The target was a DUF1491 domain-containing protein from Rhodospirillales, with the sequence: MTEPKLKAKLFVHAAIRRCSAQAIPVVVAKRGDEDAGTILVRVYRGGGLYDIWSQARDAKGTLGWLKASGAEPVPEDRAESYVTRARDVDWDLWVLDVDSLDGTVPFIDHVIPANL

The binder was an antibody Fv, and its variants were ranked beginning from: VH: QVQLVQSGAEVKKPGSSVKVSCKASGYTFTDHAISWVRQAPGQGLEYLGYIIPGSGDTNYNEKFKGRVTITADKSTSTAYMELSSLRSEDTAVYYCARAPYDEKTGRFIFVWGQGTMVTVSS VL: DVVMTQSPLSLPVTLGQPASISCRSSQSLEVGIPGVTLNWFQQRPGQSPRRLIYKTSKRASGVPDRFSGSGSGTDFTLKISRVEAEDVGVYYCMQQTPYTWTFGQGTKLEIK

The site on the target comprised a helix from Asp77 to Val89, the adjoining Asp90–Asp92 loop, and strand and loop residues at Ser54–Ala59, Leu66 and Ala68. All structures and binding outcomes described here were computed predictions, not laboratory measurements. Binder residues carry the prefix H: (heavy chain) or L: (light chain), target residues carry none, and numbering is sequential along each chain. Each mutant was made from, and compared with, the best design at that point, termed the parent.

The CDR-L1 mutant L:p.Glu30Gly was superior by the score and became the parent. The glutamate had hydrogen-bonded to Thr2, whereas the glycine formed a main-chain hydrogen bond with the backbone of Arg57, which L:Gly32 also engaged. Glycine's flexibility may have let the loop pair more closely with this strand, outweighing the loss of a salt bridge between L:Lys58 and Asp92.

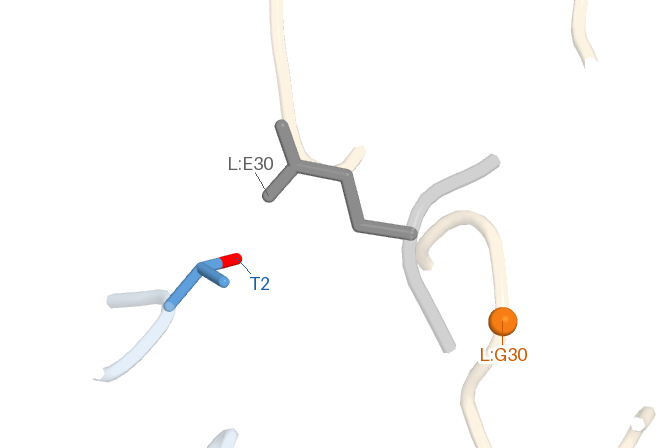
L:p.Glu30Gly is shown with Thr2, with the old side chain in gray, the new residue in orange and the target in blue. Only one of the repeated predictions is pictured each time, with dashes for its possible hydrogen bonds; the text counts only contacts that most of the models share.

L:p.Pro34Leu was far inferior by the score and was discarded. The proline had rested against Ser54 and Leu66, but with leucine the Fv could not be placed reliably on the target. The proline ring probably both fitted this surface and held CDR-L1 in shape.

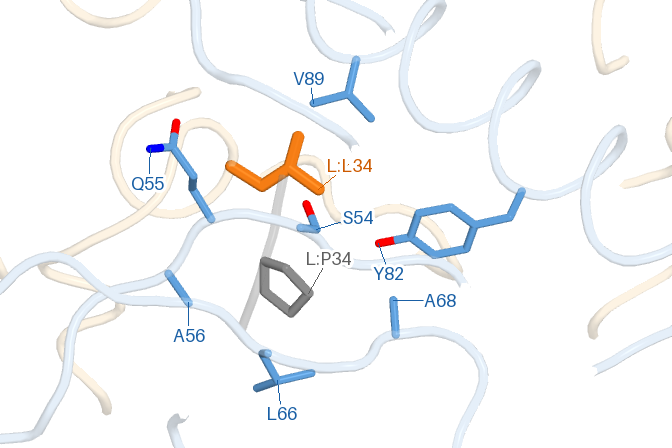
L:p.Pro34Leu is overlaid on the parent's pose, near target residues including Ser54 and Leu66.

In CDR-L3, L:p.Gln96Phe proved greatly inferior to the parent by the score. The glutamine had packed against Val89, and the mutant yielded no dependable binding geometry. Although valine is a hydrophobic partner, a rigid aromatic ring may have been too bulky for the space beside it.

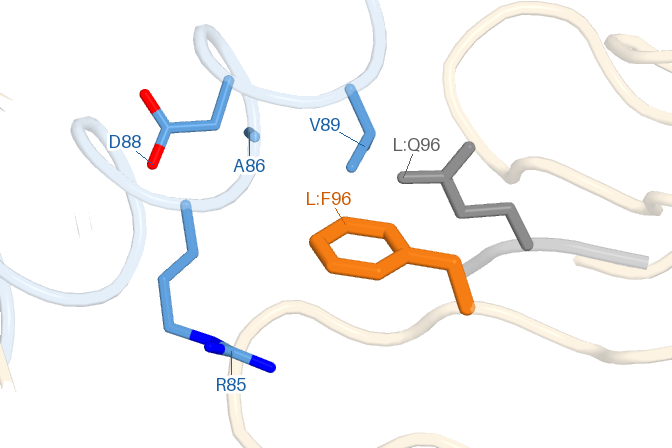
L:p.Gln96Phe is shown with target Arg85, Ala86, Asp88 and Val89.

By the score, the CDR-H3 mutant H:p.Ala99Tyr was inferior, and the parent was kept. Alanine had contacted Asp88, while tyrosine reached both Asp88 and Val89. The added contact did not explain the decline, though a large ring might have crowded Asp88, a hydrogen-bond partner of H:His32 and the H:Ala33 backbone.

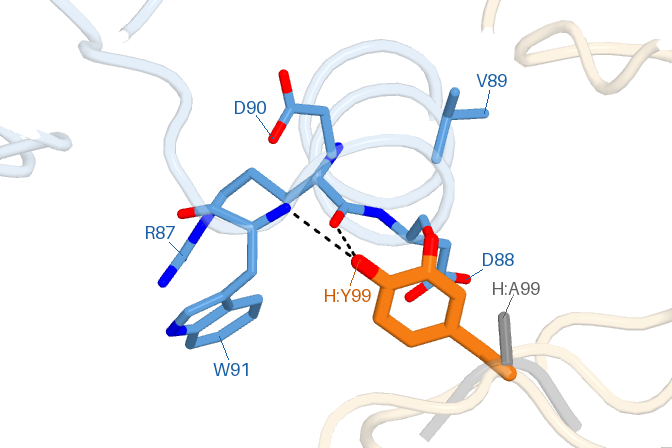
H:p.Ala99Tyr is shown beside target residues Arg87 to Trp91.

The double mutant H:p.Tyr50Phe/H:p.Tyr101Phe was about level with the parent by the score and was not retained. Packing on Arg85 from H:50 in CDR-H2 and on Trp91 from H:101 in CDR-H3 persisted. Each replacement removed only a hydroxyl group, suggesting that neither hydroxyl contributed much in this parent.

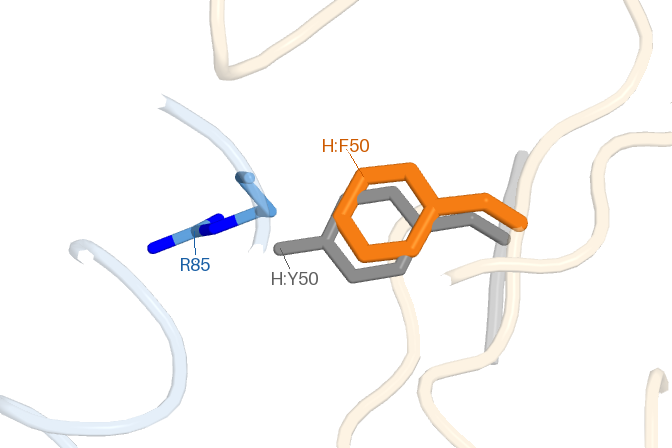
H:p.Tyr50Phe is shown with target Arg85.

H:p.Ile52Val/L:p.Pro34Val was inferior by the score, leaving the parent in place. In CDR-H2, valine preserved the isoleucine's contacts with Ser81, Thr84 and Arg85, and nearby H:Ser55 gained one with Asp77. In CDR-L1, the proline's packing on Ser54 and Leu66 gave way to glancing contact with Ser54, Gln55 and Ala56. This loss, with the earlier leucine result, made L:34 the likelier cause, although the two replacements were not separated.

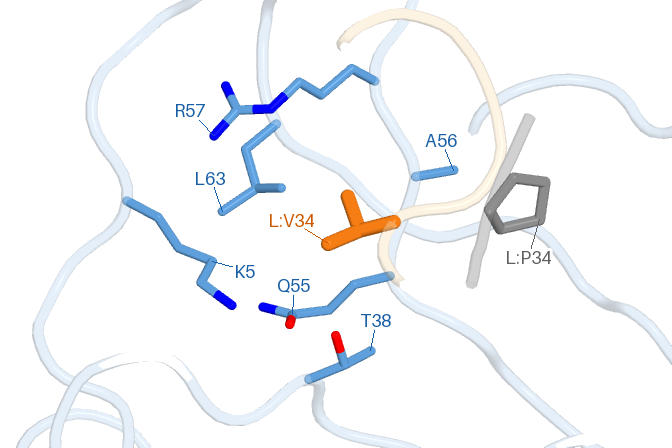
L:p.Pro34Val is shown with the parent overlaid on the mutant's pose, near target residues including Gln55, Ala56 and Arg57.

For H:p.Ile52Leu/H:p.Tyr101Met, the score was essentially unchanged, and the parent stood. Leucine touched Ser81 and Thr84 but no longer Arg85, while methionine lay against Trp91 as tyrosine had. A flexible nonpolar side chain thus appeared able to cover the indole in place of an aromatic ring.

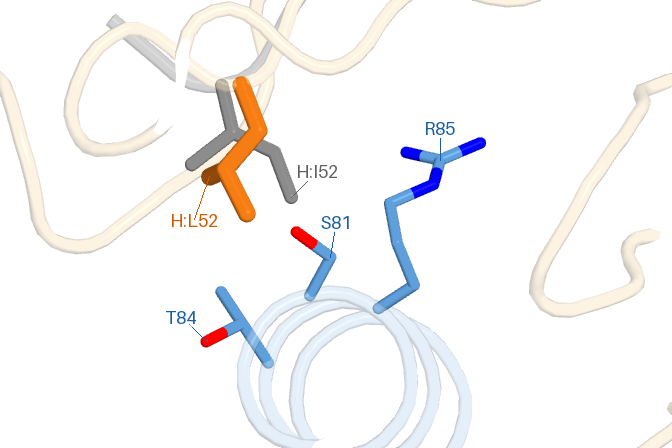
H:p.Ile52Leu is shown with target Ser81, Thr84 and Arg85.

L:p.Pro98Phe was inferior by a wide margin in the score and was dropped. This CDR-L3 proline had nestled among Tyr82, Arg85, Ala86 and Val89, with its backbone hydrogen-bonded to Arg85. The phenylalanine mutant had no trustworthy modelled placement. A compact ring that also restrained the backbone presumably suited this face of the helix better than a projecting one.

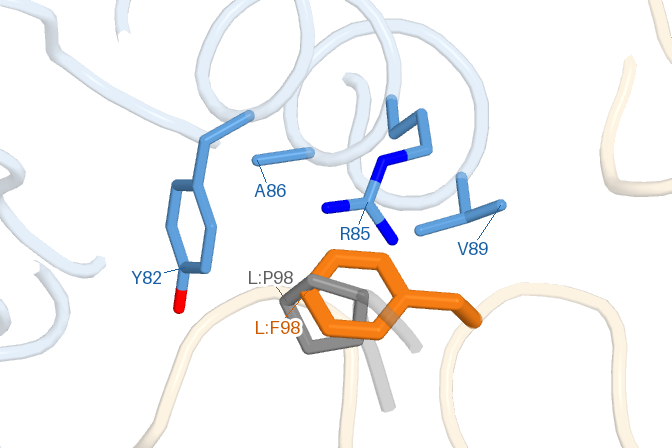
L:p.Pro98Phe is shown among target Tyr82, Arg85, Ala86 and Val89.

H:p.Ser55Asn/H:p.Tyr101Pro was comparable to the parent by the score and was not carried forward. Asparagine, also small and polar, maintained the serine's hydrogen bond to Ser81. Proline kept the packing on Trp91 and added a hydrogen bond between their backbones, with no net predicted benefit for the pair of replacements.

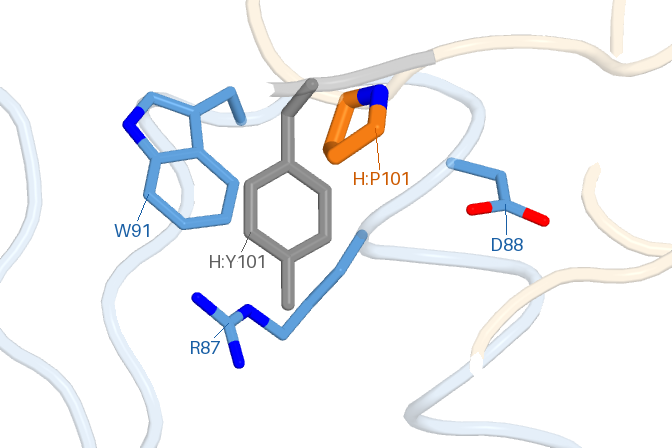
H:p.Tyr101Pro is shown with target Arg87, Asp88 and Trp91.

H:p.Pro100Gly/L:p.Tyr99Asp was far superior by the score and became the parent. At L:99, the tyrosine's packing on Tyr82 was exchanged for a salt bridge from aspartate to Arg85. At H:100, proline had made no consistent target contact, and glycine only grazed Asp88. However, H:His32 gained packing on Asp88, and H:Phe108 on Asp88 and Val89. Charge pairing with the arginine and a more pliable CDR-H3 could each have helped, but neither replacement was examined alone.

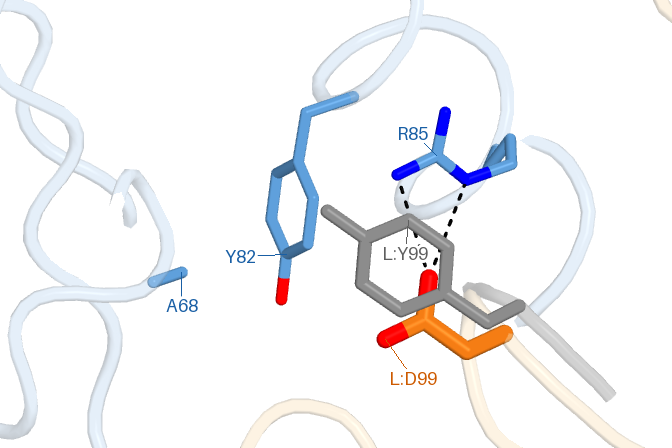
L:p.Tyr99Asp is shown with target Ala68, Tyr82 and Arg85.

On that background, H:p.Ile52Val/H:p.Tyr101Met was superior by the score, and both replacements were carried forward. Valine kept the contact with Arg85 but gave up that with Ser81, which also lost its hydrogen bond to H:Ser55. Methionine took over the tyrosine's packing on Trp91. These contacts did not account for the gain. Both replacements had appeared in earlier mutants that brought no improvement, so their value may have depended on the accompanying residues.

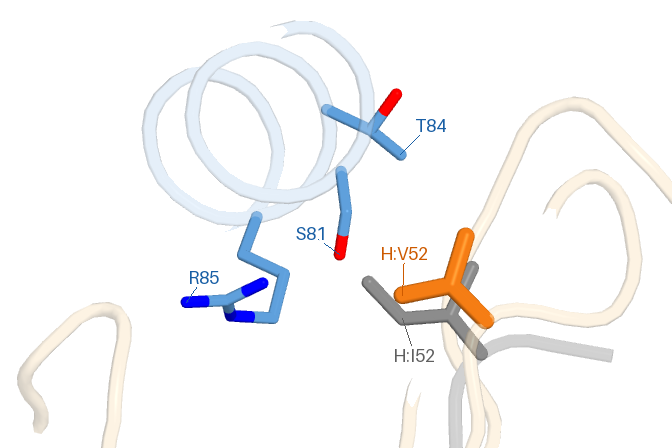
H:p.Ile52Val is shown beside target Ser81, Thr84 and Arg85.

H:p.Ser55Glu/L:p.Asp99Arg was far inferior by the score and was set aside. The serine had touched Asp77, whereas glutamate lay against Asp77, Glu80 and Ser81, bringing its negative charge near two others. Arginine at L:99 lost the salt bridge to Arg85 and instead hydrogen-bonded to the Ala68 backbone. Repulsion between like charges was plausible at both positions, and their shares could not be resolved.

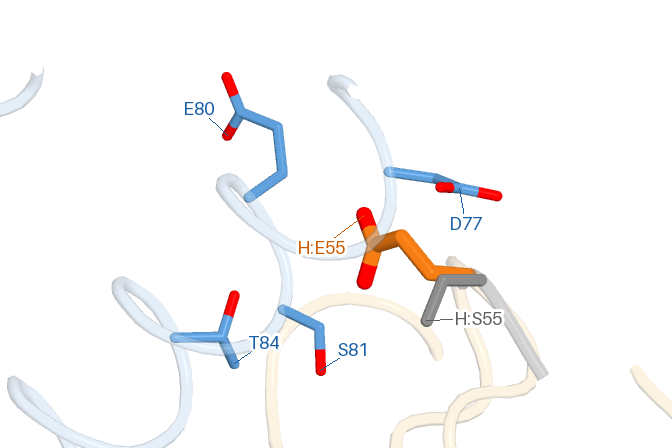
H:p.Ser55Glu is shown with target Asp77, Glu80, Ser81 and Thr84.

Relative to the parent, L:p.Gly32Ser/L:p.Gly35Glu was inferior by the score and was not kept. Serine preserved the main-chain hydrogen bond with Arg57. L:Gly35 had lightly brushed Ser54, Gln55 and Val89, whereas glutamate packed on target Thr38, and L:Thr37 lost its contact with Val89. Adding side chains at one or both glycines may have shifted how CDR-L1 sat on the target.

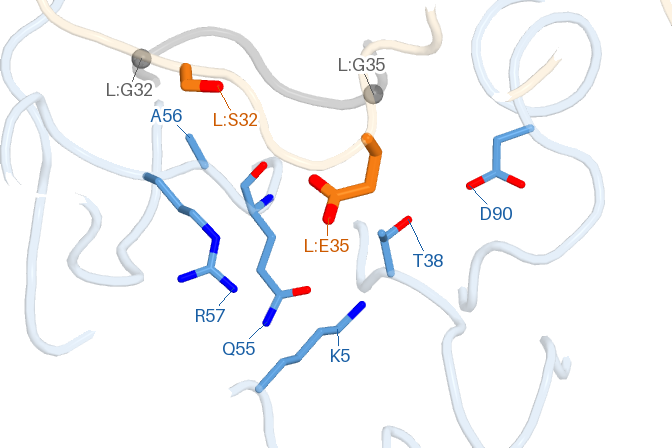
L:p.Gly32Ser/L:p.Gly35Glu is shown with the parent overlaid on the mutant's pose, near target residues including Thr38, Gln55 and Arg57.

The CDR-H1 mutant H:p.Ala33Val was roughly equivalent by the score, so alanine was retained. The backbone hydrogen bond to Asp88 survived, the valine added packing on Thr84 and Arg85, and H:Val52 gained contact with Thr84. There seemed to be room for a slightly larger side chain, but little advantage in filling it.

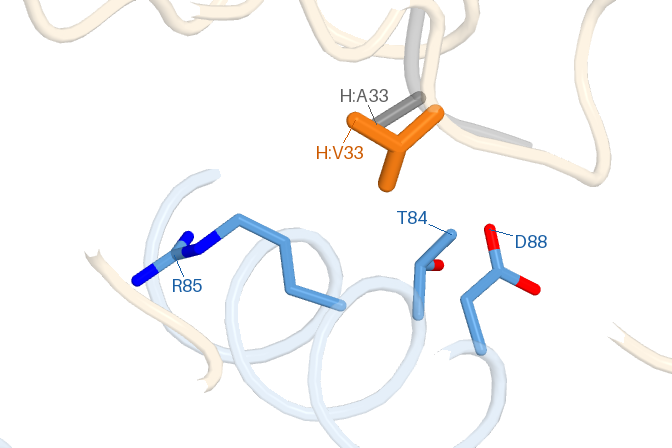
H:p.Ala33Val is shown with target Thr84, Arg85 and Asp88.

The best design overall was H:p.Ile52Val/H:p.Pro100Gly/H:p.Tyr101Met/L:p.Glu30Gly/L:p.Tyr99Asp. It was far superior to the starting Fv by the score, and its interface was predicted with confidence.

Its sequence was: VH: QVQLVQSGAEVKKPGSSVKVSCKASGYTFTDHAISWVRQAPGQGLEYLGYIVPGSGDTNYNEKFKGRVTITADKSTSTAYMELSSLRSEDTAVYYCARAGMDEKTGRFIFVWGQGTMVTVSS VL: DVVMTQSPLSLPVTLGQPASISCRSSQSLGVGIPGVTLNWFQQRPGQSPRRLIYKTSKRASGVPDRFSGSGSGTDFTLKISRVEAEDVGVYYCMQQTPDTWTFGQGTKLEIK

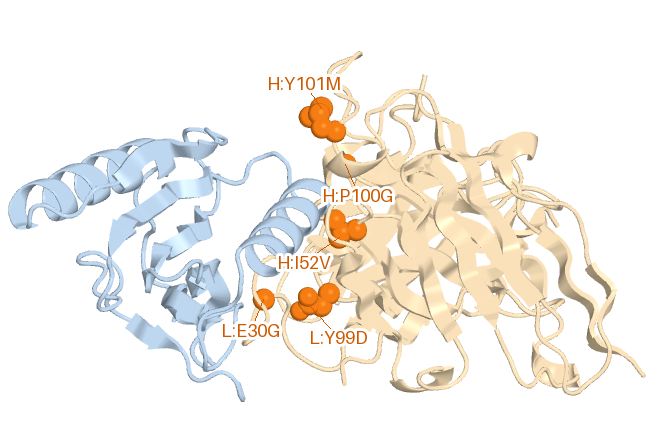
The whole final complex is shown with the target in pale blue, the binder in pale orange and the side chains that differ from the start as orange spheres.

Taken together, the predictions favored a binder that surrounded Arg85, Asp88 and Val89 on the target helix. Arg85 was met by acidic side chains at H:57 and L:99 and by packing from H:Tyr50, H:Val52 and L:Pro98. Asp88 took hydrogen bonds from H:His32 and the H:Ala33 backbone, while Val89 was covered by H:Phe108, L:Thr37, L:Gln96 and L:Pro98. Small residues at H:99 and H:100 accompanied the best arrangement. In the adjoining loop, L:Lys55 paired with Asp90 and Asp92, and Trp91 accepted tyrosine, phenylalanine, methionine or proline at H:101, suggesting that nonpolar surface mattered more there than shape. Along the strand, the favored CDR-L1 was glycine-rich, with L:Gly30 and L:Gly32 bonded to the Arg57 backbone and L:Pro34 seated on Ser54 and Leu66.

The predictions disfavored replacing L:Pro34 or L:Pro98 and introducing aromatic bulk at L:96 or H:99. On the evidence of paired replacements only, they also argued against adding side chains at L:32 and L:35, and against placing like charges opposite Arg85 and the Asp77–Glu80 patch.